The binder covers a surface of helices, strands and loops on a DUF1631 domain-containing protein from a Betaproteobacteria bacterium. Arginines and lysines crowd this surface, with a few aromatic side chains among them, and the binder meets it with three helices rich in glutamate.

Target sequence: MEQQMASLQQLKLISAKRQQSVDPTQFRRFKLAGRLEDQIALAQAMLERRTYTKERVRSVRDASGMRSSVQVHTRVKPWWWVMENGKLALSIRYGSRVIALSPKSNAIECASLNDVVQALATVKAVVEAGELDAAITAVSEKVRAGFKA

Starting binder, 78 residues: SEEEEEEEFTQEILEEIIQFLIFFPKAEEKGFSEDALEDMEEFLEELLEEVESNGGNEELYEFIEALLEFVEALLKAL

Backbone model:
């Protein structure tokens, strides 16, 4: 009896490469789109006179030293403010920095909180289409550069 | 190799953390502004997602998460 030895020919061999990291542009796009969703949810909650917190999943160690997931709530700061003329200004933020929406404009004028919701939804679609990738990269690089000085 | 690629990723993240840690005492000397803390939070959130997406080093994830929690606590105190 010849025992069949473990052999590579018994396996379905393929050529593959494990993806090491997410493309930075796609990750930044995804992250900003998520923050835009947070802003929409905040604005909608304020229209309904409710509070809003963002739910996040965090990994923590339990009593046995094993990692587990817990749900935490974080406050969301509004990206809009009331101008002197009584209308709202909305900026799109990355950290403390404002994303340039055009060469000369860094904010959107809104007549009401309902208009803020619609403006945020429009910007989210623009971000998801990739139309702000260069502007997002520029502010991200400025943030990172601030740590290298 | 897969081991070399994982080591390169870990080294890249450690270099980013080192730059952050060099920055941190300078920001503290000036008093943590809300702007500085918001930039720190954004940076750490990006690093944490990079490590999580890479399926990476659990110790590295925990270290970045602790830094993020500290920055978020400072923001909450404002």
């Amino acid at each position: 009896m010849e025992q069949q030895m473990a052999s590579l020919q018994q396996l379905k061999l393929i050529s593959a490469k494990r993806q090491q990291s997410v493309d930075p542009t796609q990750f930044r796009r995804f992250k900003l789109a998520g923050r835009l969703e947070d802003q929409i949810a905040l604005a909608q909650a304020m229209l309904e006179r409710r509070t809003y917190t963002k739910e996040r999943v965090r990994s923590v160690r339990d009593a046995s030293g094993m990692r587990s997931s817990v749900q935490v709530h974080t406050r969301v700061k509004p990206w809009w403010w009331v101008m002197e003329n009584g209308k709202l200004a909305l900026s799109i933020r990355y950290g403390s920095r404002v994303i340039a929406l055009s060469p000369k404009s860094n904010a959107i004028e809104c007549a009401s909180l309902n208009d803020v919701v619609q403006a945020l939804a429009t910007v989210k679609a623009v971000v998801e289409a990739g139309e702000l990738d260069a502007a997002i990269t520029a502010v991200s690089e400025k943030v990172r550069a601030g740590f290298k000085a | 190799s897969e081991e070399e690629e994982e080591e390169e990723f870990t080294q890249e993240i450690l270099e980013e953390i080192i730059q952050f840690l060099i920055f941190f005492p300078k920001a503290e000397e000036k008093g943590f502004s809300e702007d500085a803390l918001e930039d720190m939070e954004e940076f750490l959130e990006e690093l944490l997602e990079e490590v999580e997406s890479n399926g990476g080093n659990e110790e590295l994830y925990e270290f970045i998460e602790a830094l993020l929690e500290f920055v978020e606590a400072l923001l909450k105190a404002l």

All structures here are modeled, so every effect on binding is a prediction, not a measurement. Substitutions are always in the binder, and each mutant is compared with the baseline, the best design up to that point.

## Positions 19, 41 and 43

Do Gln19 to Asn, Glu41 to Gln and Phe43 to Tyr improve or spoil binding? They are predicted to spoil it badly. Originally Gln19 rests on target Lys148, Phe43 lies against target Arg144 and Phe147, and Glu41 has no lasting partner. The mutant cannot be placed reliably, leaving the cause unclear.

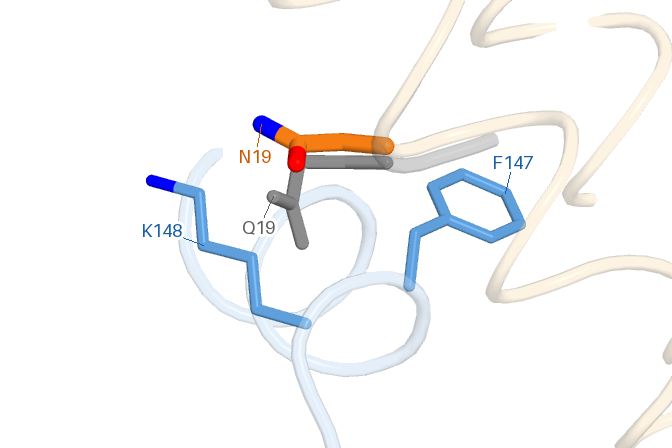
Gln19 to Asn near Phe147 and Lys148, overlaid on the earlier pose, with the old side chain gray, the new orange and target residues blue. Here and below, any dashes link polar atoms that lie close in one sampled model; the description keeps to bonds found in a majority of the models.

## Positions 16, 43 and 45

Does combining Glu16 to Asp, Phe43 to Leu and Glu45 to Lys gain or lose affinity? Predicted affinity falls, and again the placement is uncertain. Glu16 originally pairs with target Arg144, and Glu45 with target Arg35 and Arg56. Shortening one acid and reversing the other's charge could undermine both.

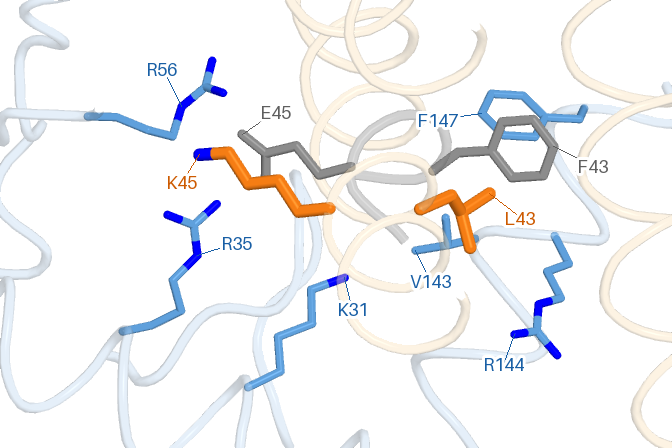
Glu45 to Lys and Phe43 to Leu, with target Arg35, Arg56, Arg144 and Phe147.

## Positions 19, 23 and 49

After Gln19 to Asn, Phe23 to Tyr and Glu49 to Phe, does the binder hold more or less avidly? Far more avidly, the model suggests, and this becomes the baseline. Where Glu49 in the second helix meets only target Phe27, the ring also covers Val22, Asp23 and Pro24. Tyr23 stays on target Phe147, while Asn19 makes only glancing contact. Burying that largely nonpolar patch is the likeliest benefit, though it is not tested alone.

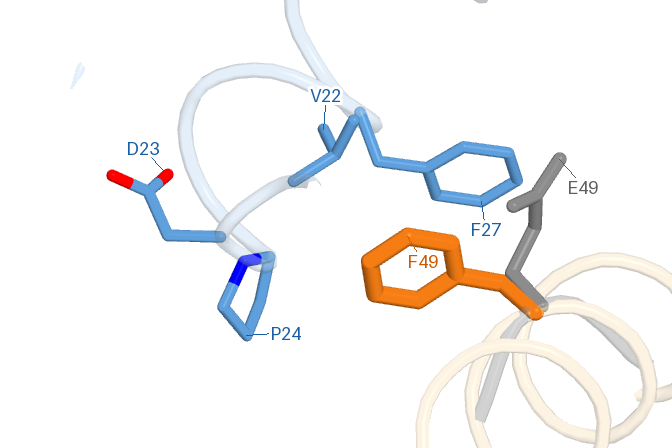
Glu49 to Phe beside target Val22, Asp23, Pro24 and Phe27, with the old binder overlaid on the new pose.

## Positions 23, 43 and 45

Do Tyr23 to Asp, Phe43 to Leu and Glu45 to Asp help or harm binding? They harm it greatly in the prediction. Asp23 leaves target Phe147, as does the binder's Phe20, although Leu43 still reaches it. The shorter Asp45 keeps its salt bridge to target Arg35 but loses the one to Lys31. Both poorer packing and weaker charge pairing may contribute.

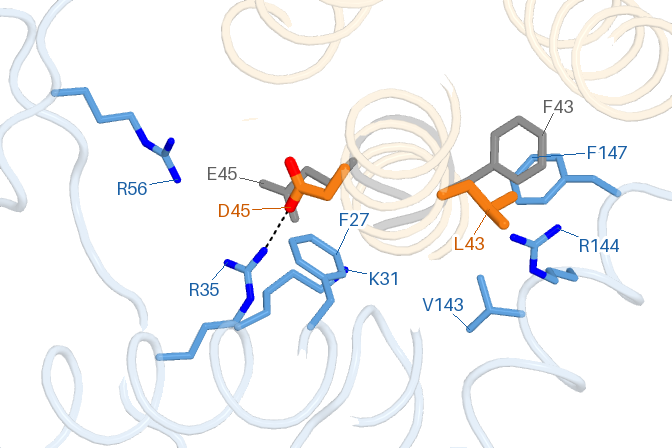
Glu45 to Asp and Phe43 to Leu, with target Lys31, Arg35, Arg144 and Phe147.

## Positions 38 and 72

Is affinity gained or lost with Glu38 to Asp and Glu72 to Leu? It is predicted to rise, and both are carried forward. Asp38 stays against target Gly95 but here lacks the salt bridge to Arg93. Leu72, in the third helix, trades bridges to target Arg56 and Arg58 for packing against Arg56. Binder Glu46 also settles on target Phe27. Perhaps packing outweighs exposed ion pairs, but the contacts give no clear explanation.

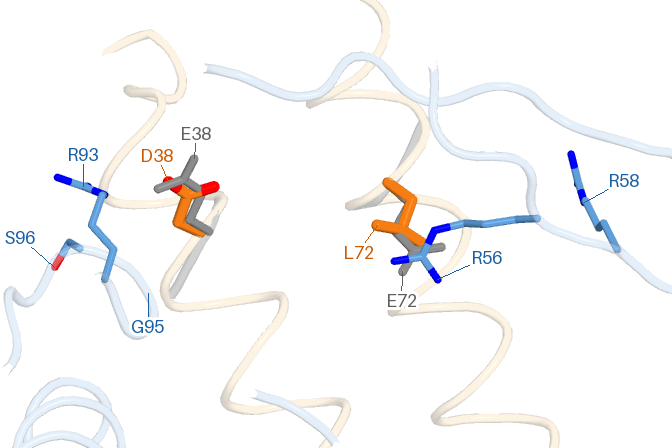
Glu38 to Asp and Glu72 to Leu, with target Arg56, Arg58, Arg93 and Gly95.

## Positions 38 and 39

With Asp38 to Leu and Asp39 to Ser, is binding more or less avid? Much less avid, by the model. Leu38 still meets target Gly95, and Ser39 keeps the hydrogen bonds to target Ser96, but loses the packing on Ser96, Val143 and Phe147. Removing that packing, along with two negative charges facing a basic surface, plausibly explains the drop.

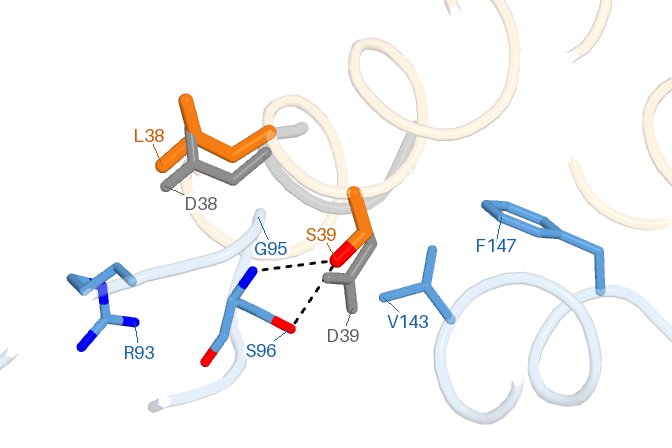
Asp39 to Ser and Asp38 to Leu, with target Gly95, Ser96, Val143 and Phe147.

## Positions 16 and 43

Do Glu16 to Ile and Phe43 to Glu strengthen or weaken binding? Predicted binding weakens sharply. Ile16 cannot form the salt bridge to target Arg144, and Glu43 abandons both Arg144 and Phe147. Neither finds a steady partner, and the binder shifts. Even beside an arginine, an acid appears a poor replacement for this ring.

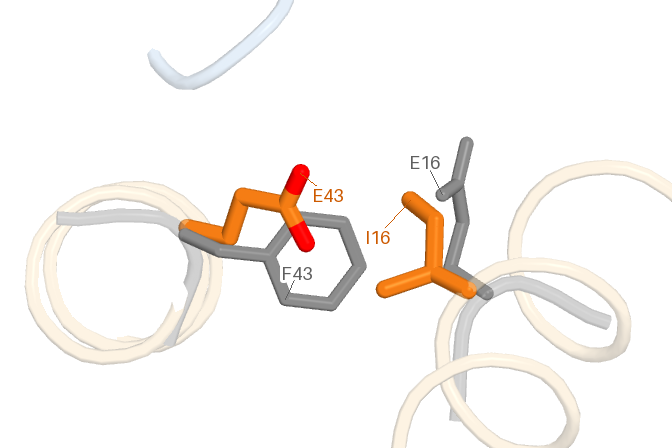
Phe43 to Glu and Glu16 to Ile, with the old binder overlaid on the new pose and no target residue near enough to draw.

## Positions 16, 23 and 72

Does a mutant with Glu16 to Tyr, Tyr23 to Phe and Leu72 to His gain or lose affinity? It loses computed affinity. Tyr16 hydrogen-bonds to target Arg144 and lies against it and Lys148. Phe23 stays on target Phe147, and His72 adds a hydrogen bond to target Arg56. These contacts may not repay the loss of Glu16's salt bridge and of Glu46's packing on target Phe27.

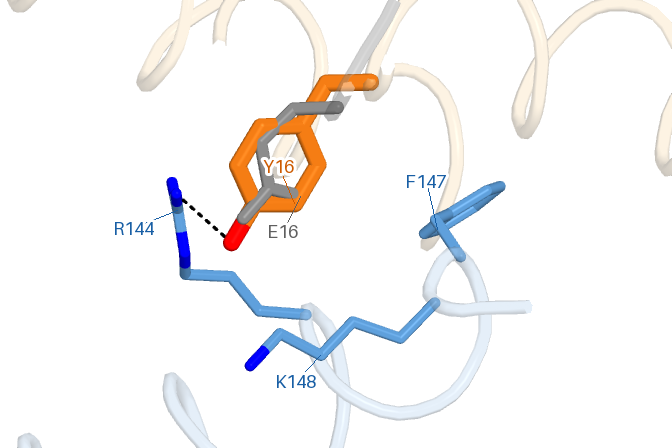
Glu16 to Tyr, with target Arg144, Phe147 and Lys148.

## Positions 73, 75 and 76

After Ala73 to Asn, Leu75 to Gln and Lys76 to Asp, is the target held more or less avidly? More avidly, as modeled, making this the baseline. Asn73 brushes target Arg56 and Arg58, while position 75 remains without a partner. Lys76 only grazes target Val72 and His73, whereas Asp76 settles on Thr74. With so little new contact, a more negative third helix may be what helps.

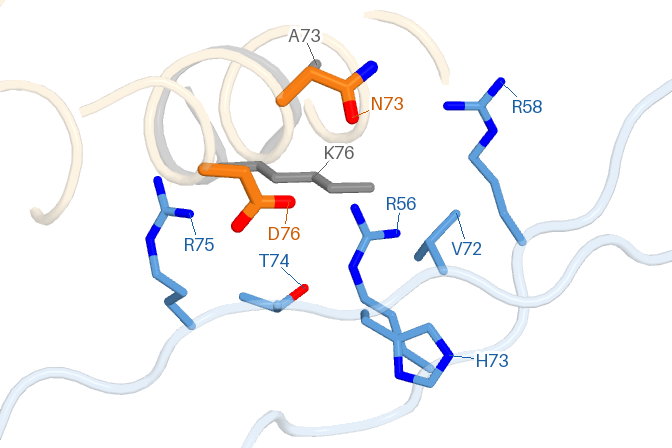
Lys76 to Asp and Ala73 to Asn, with target Arg56, Arg58 and Thr74.

## Positions 39, 42 and 47

Do Asp39 to Asn, Glu42 to Gln and Leu47 to Tyr improve or spoil binding? The predicted damage is large. Asn39 retains the hydrogen bonds to target Ser96 but slips off Phe147. Gln42 exchanges salt bridges to target Lys31 and Arg35 for a hydrogen bond to Arg35, and Tyr47 loses a faint contact with target Arg144. Amides mimic acids in shape, so the missing charge is a suspect.

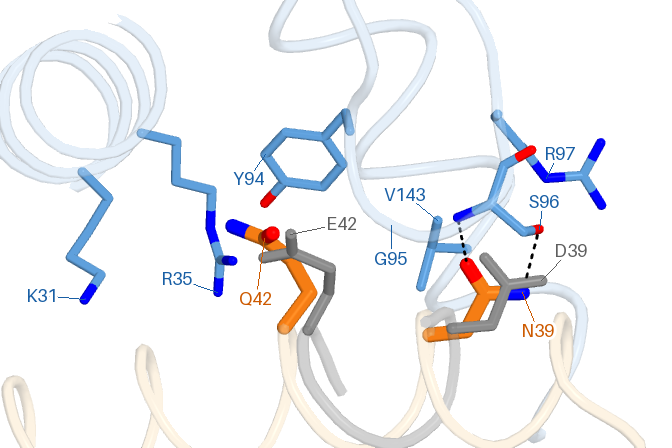
Asp39 to Asn and Glu42 to Gln, with target Lys31, Arg35, Ser96 and Val143.

## Positions 5, 8 and 43

Do Glu5 to Arg, Glu8 to Arg and Phe43 to Tyr raise or lower affinity? Neither; predicted affinity is about the same, and the baseline stays. Positions 5 and 8 have no steady target partner, and Tyr43 preserves the packing on target Arg144 and Phe147. Tyr43 alone therefore seems unlikely to explain the first mutant's result, although the background differs.

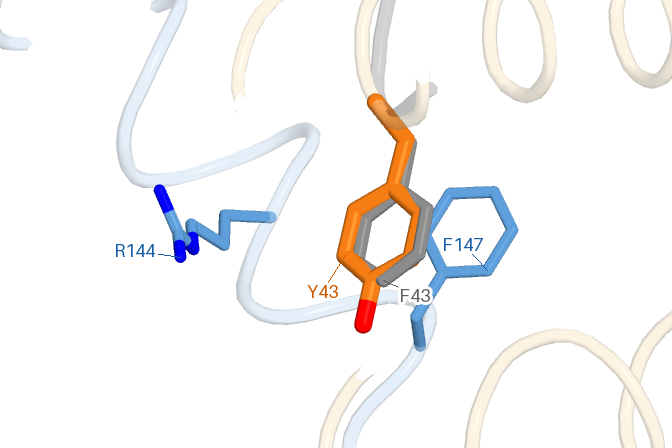
Phe43 to Tyr against target Arg144 and Phe147.

## Positions 42, 62 and 78

With Glu42 to Lys, Glu62 to Met and Leu78 to Phe, is binding more or less avid? Apparently neither in the model, so none is kept. Lys42 loses its salt bridges and puts a positive charge near target Arg35, while Met62 gives up bridges to target Arg61 and Arg67. Phe78 gains a backbone hydrogen bond to target Arg75. The contacts do not explain this tolerance, which casts doubt on Glu42's charge as the cause of the earlier drop.

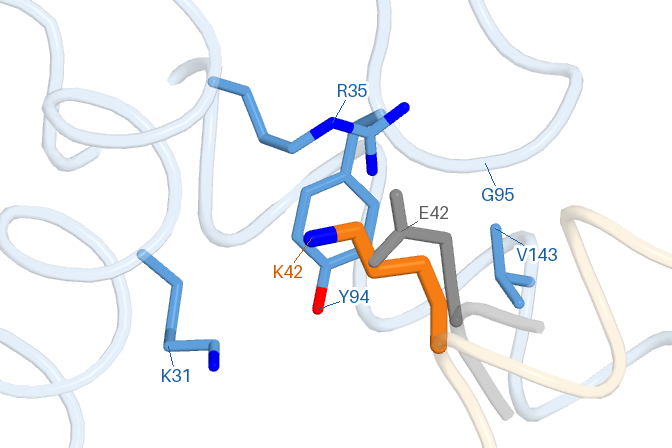
Glu42 to Lys, with target Lys31, Arg35 and Tyr94.

## Positions 38, 43 and 49

Do Asp38 to Met, Phe43 to Ile and Phe49 to Tyr help or hinder binding? They are predicted to hinder it. Met38 lacks the salt bridge to target Arg93 that Asp38 makes in the current baseline, and binder Asp35 loses its own bridge there. Ile43 keeps its partners and adds target Val143, but Tyr49 loses target Pro24. Any of these changes could matter.

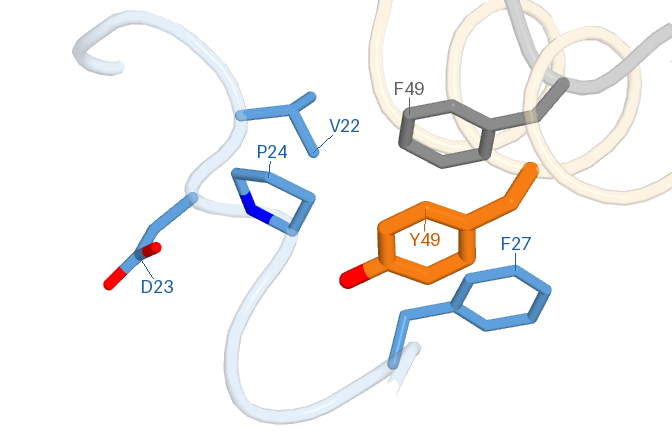
Phe49 to Tyr, with target Val22, Pro24 and Phe27.

## Positions 41, 46 and 62

Is affinity gained or lost through Glu41 to Tyr, Glu46 to Lys and Glu62 to Lys? Much of the predicted affinity is lost. Glu46 bridges target Arg28 and Lys31, hydrogen-bonds to Tyr94 and rests on Phe27; Lys46 forfeits all this and approaches the like charge of Arg144. Tyr41 loses the bridge Glu41 now makes to target Arg35, and Lys62 disengages. Since losing Glu62 is tolerated elsewhere, position 46 is the leading suspect.

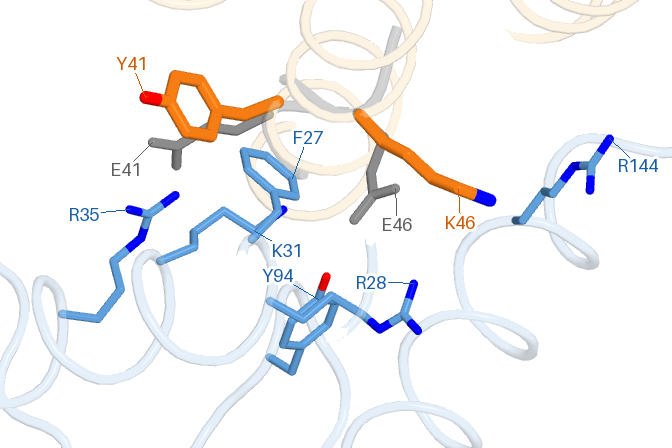
Glu46 to Lys and Glu41 to Tyr, with target Arg28, Lys31, Arg35 and Arg144.

## Positions 23 and 42

After Tyr23 to Leu and Glu42 to Val, does the binder hold more or less avidly? Less avidly, the model indicates. Leu23 still touches target Phe147. Val42 packs against target Tyr94, Gly95 and Val143 but makes none of glutamate's polar contacts. Given the tolerance of Lys42, the cost may lie in valine's short, branched shape, which helices disfavor, or in the lost ring at 23.

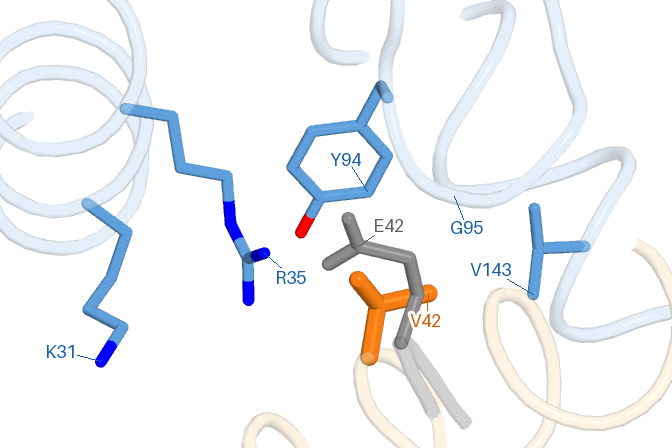
Glu42 to Val, with target Tyr94, Gly95 and Val143.

## Positions 45, 47 and 49

Do Glu45 to Asp, Leu47 to Phe and Phe49 to Leu improve or spoil binding? They spoil it severely in the prediction. Asp45 again loses the bridge to target Lys31, Phe47 merely grazes target Arg144 as leucine does, and Leu49 no longer covers target Pro24. Reduced reach at 45 and 49 is a plausible cause.

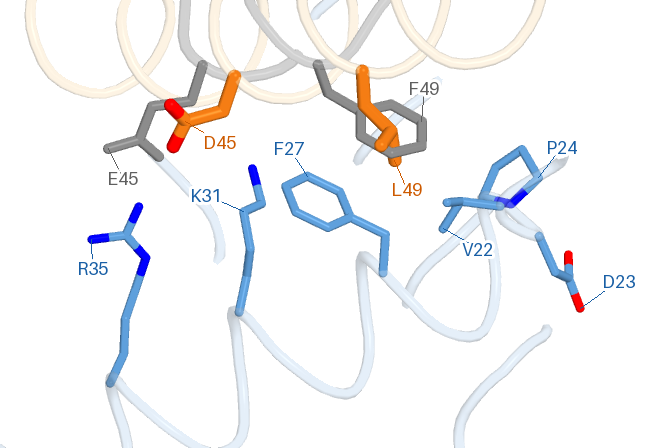
Glu45 to Asp and Phe49 to Leu, with target Pro24, Phe27, Lys31 and Arg35.

## What the target wants

The best design carries Asn19, Tyr23, Asp38, Phe49, Leu72, Asn73, Gln75 and Asp76, and is predicted to bind far better than the start, with a confidently modeled interface.

Final binder: SEEEEEEEFTQEILEEIINFLIYFPKAEEKGFSEDALDDMEEFLEELLFEVESNGGNEELYEFIEALLEFVLNLQDAL

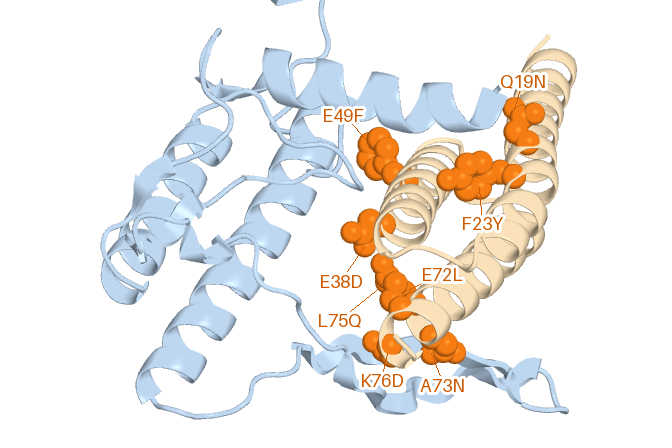
The final complex, target pale blue and binder pale orange, with side chains that differ from the start as orange spheres.

The predictions favor nonpolar packing at two sites: binder Phe20, Tyr23, Met40 and Phe43 (or Tyr43) around target Phe147, and binder Phe49 across target Val22, Pro24 and Phe27. Around these they favor acids: Glu16 for target Arg144, Asp38 for Arg93, Asp39 for the Ser96 loop, Glu45 for Lys31 and Arg35, and Glu46 for Arg28 and Lys31. The third helix does well with Leu72 and Asp76, while the charges at 5, 8, 42 and 62 appear negotiable.

Because substitutions come in groups, these preferences are inferences. The predictions argue against replacing the rings at 23, 43 and 49 with acids or aliphatic side chains, shortening Glu45, neutralizing Asp39, and putting lysine at 45 or 46.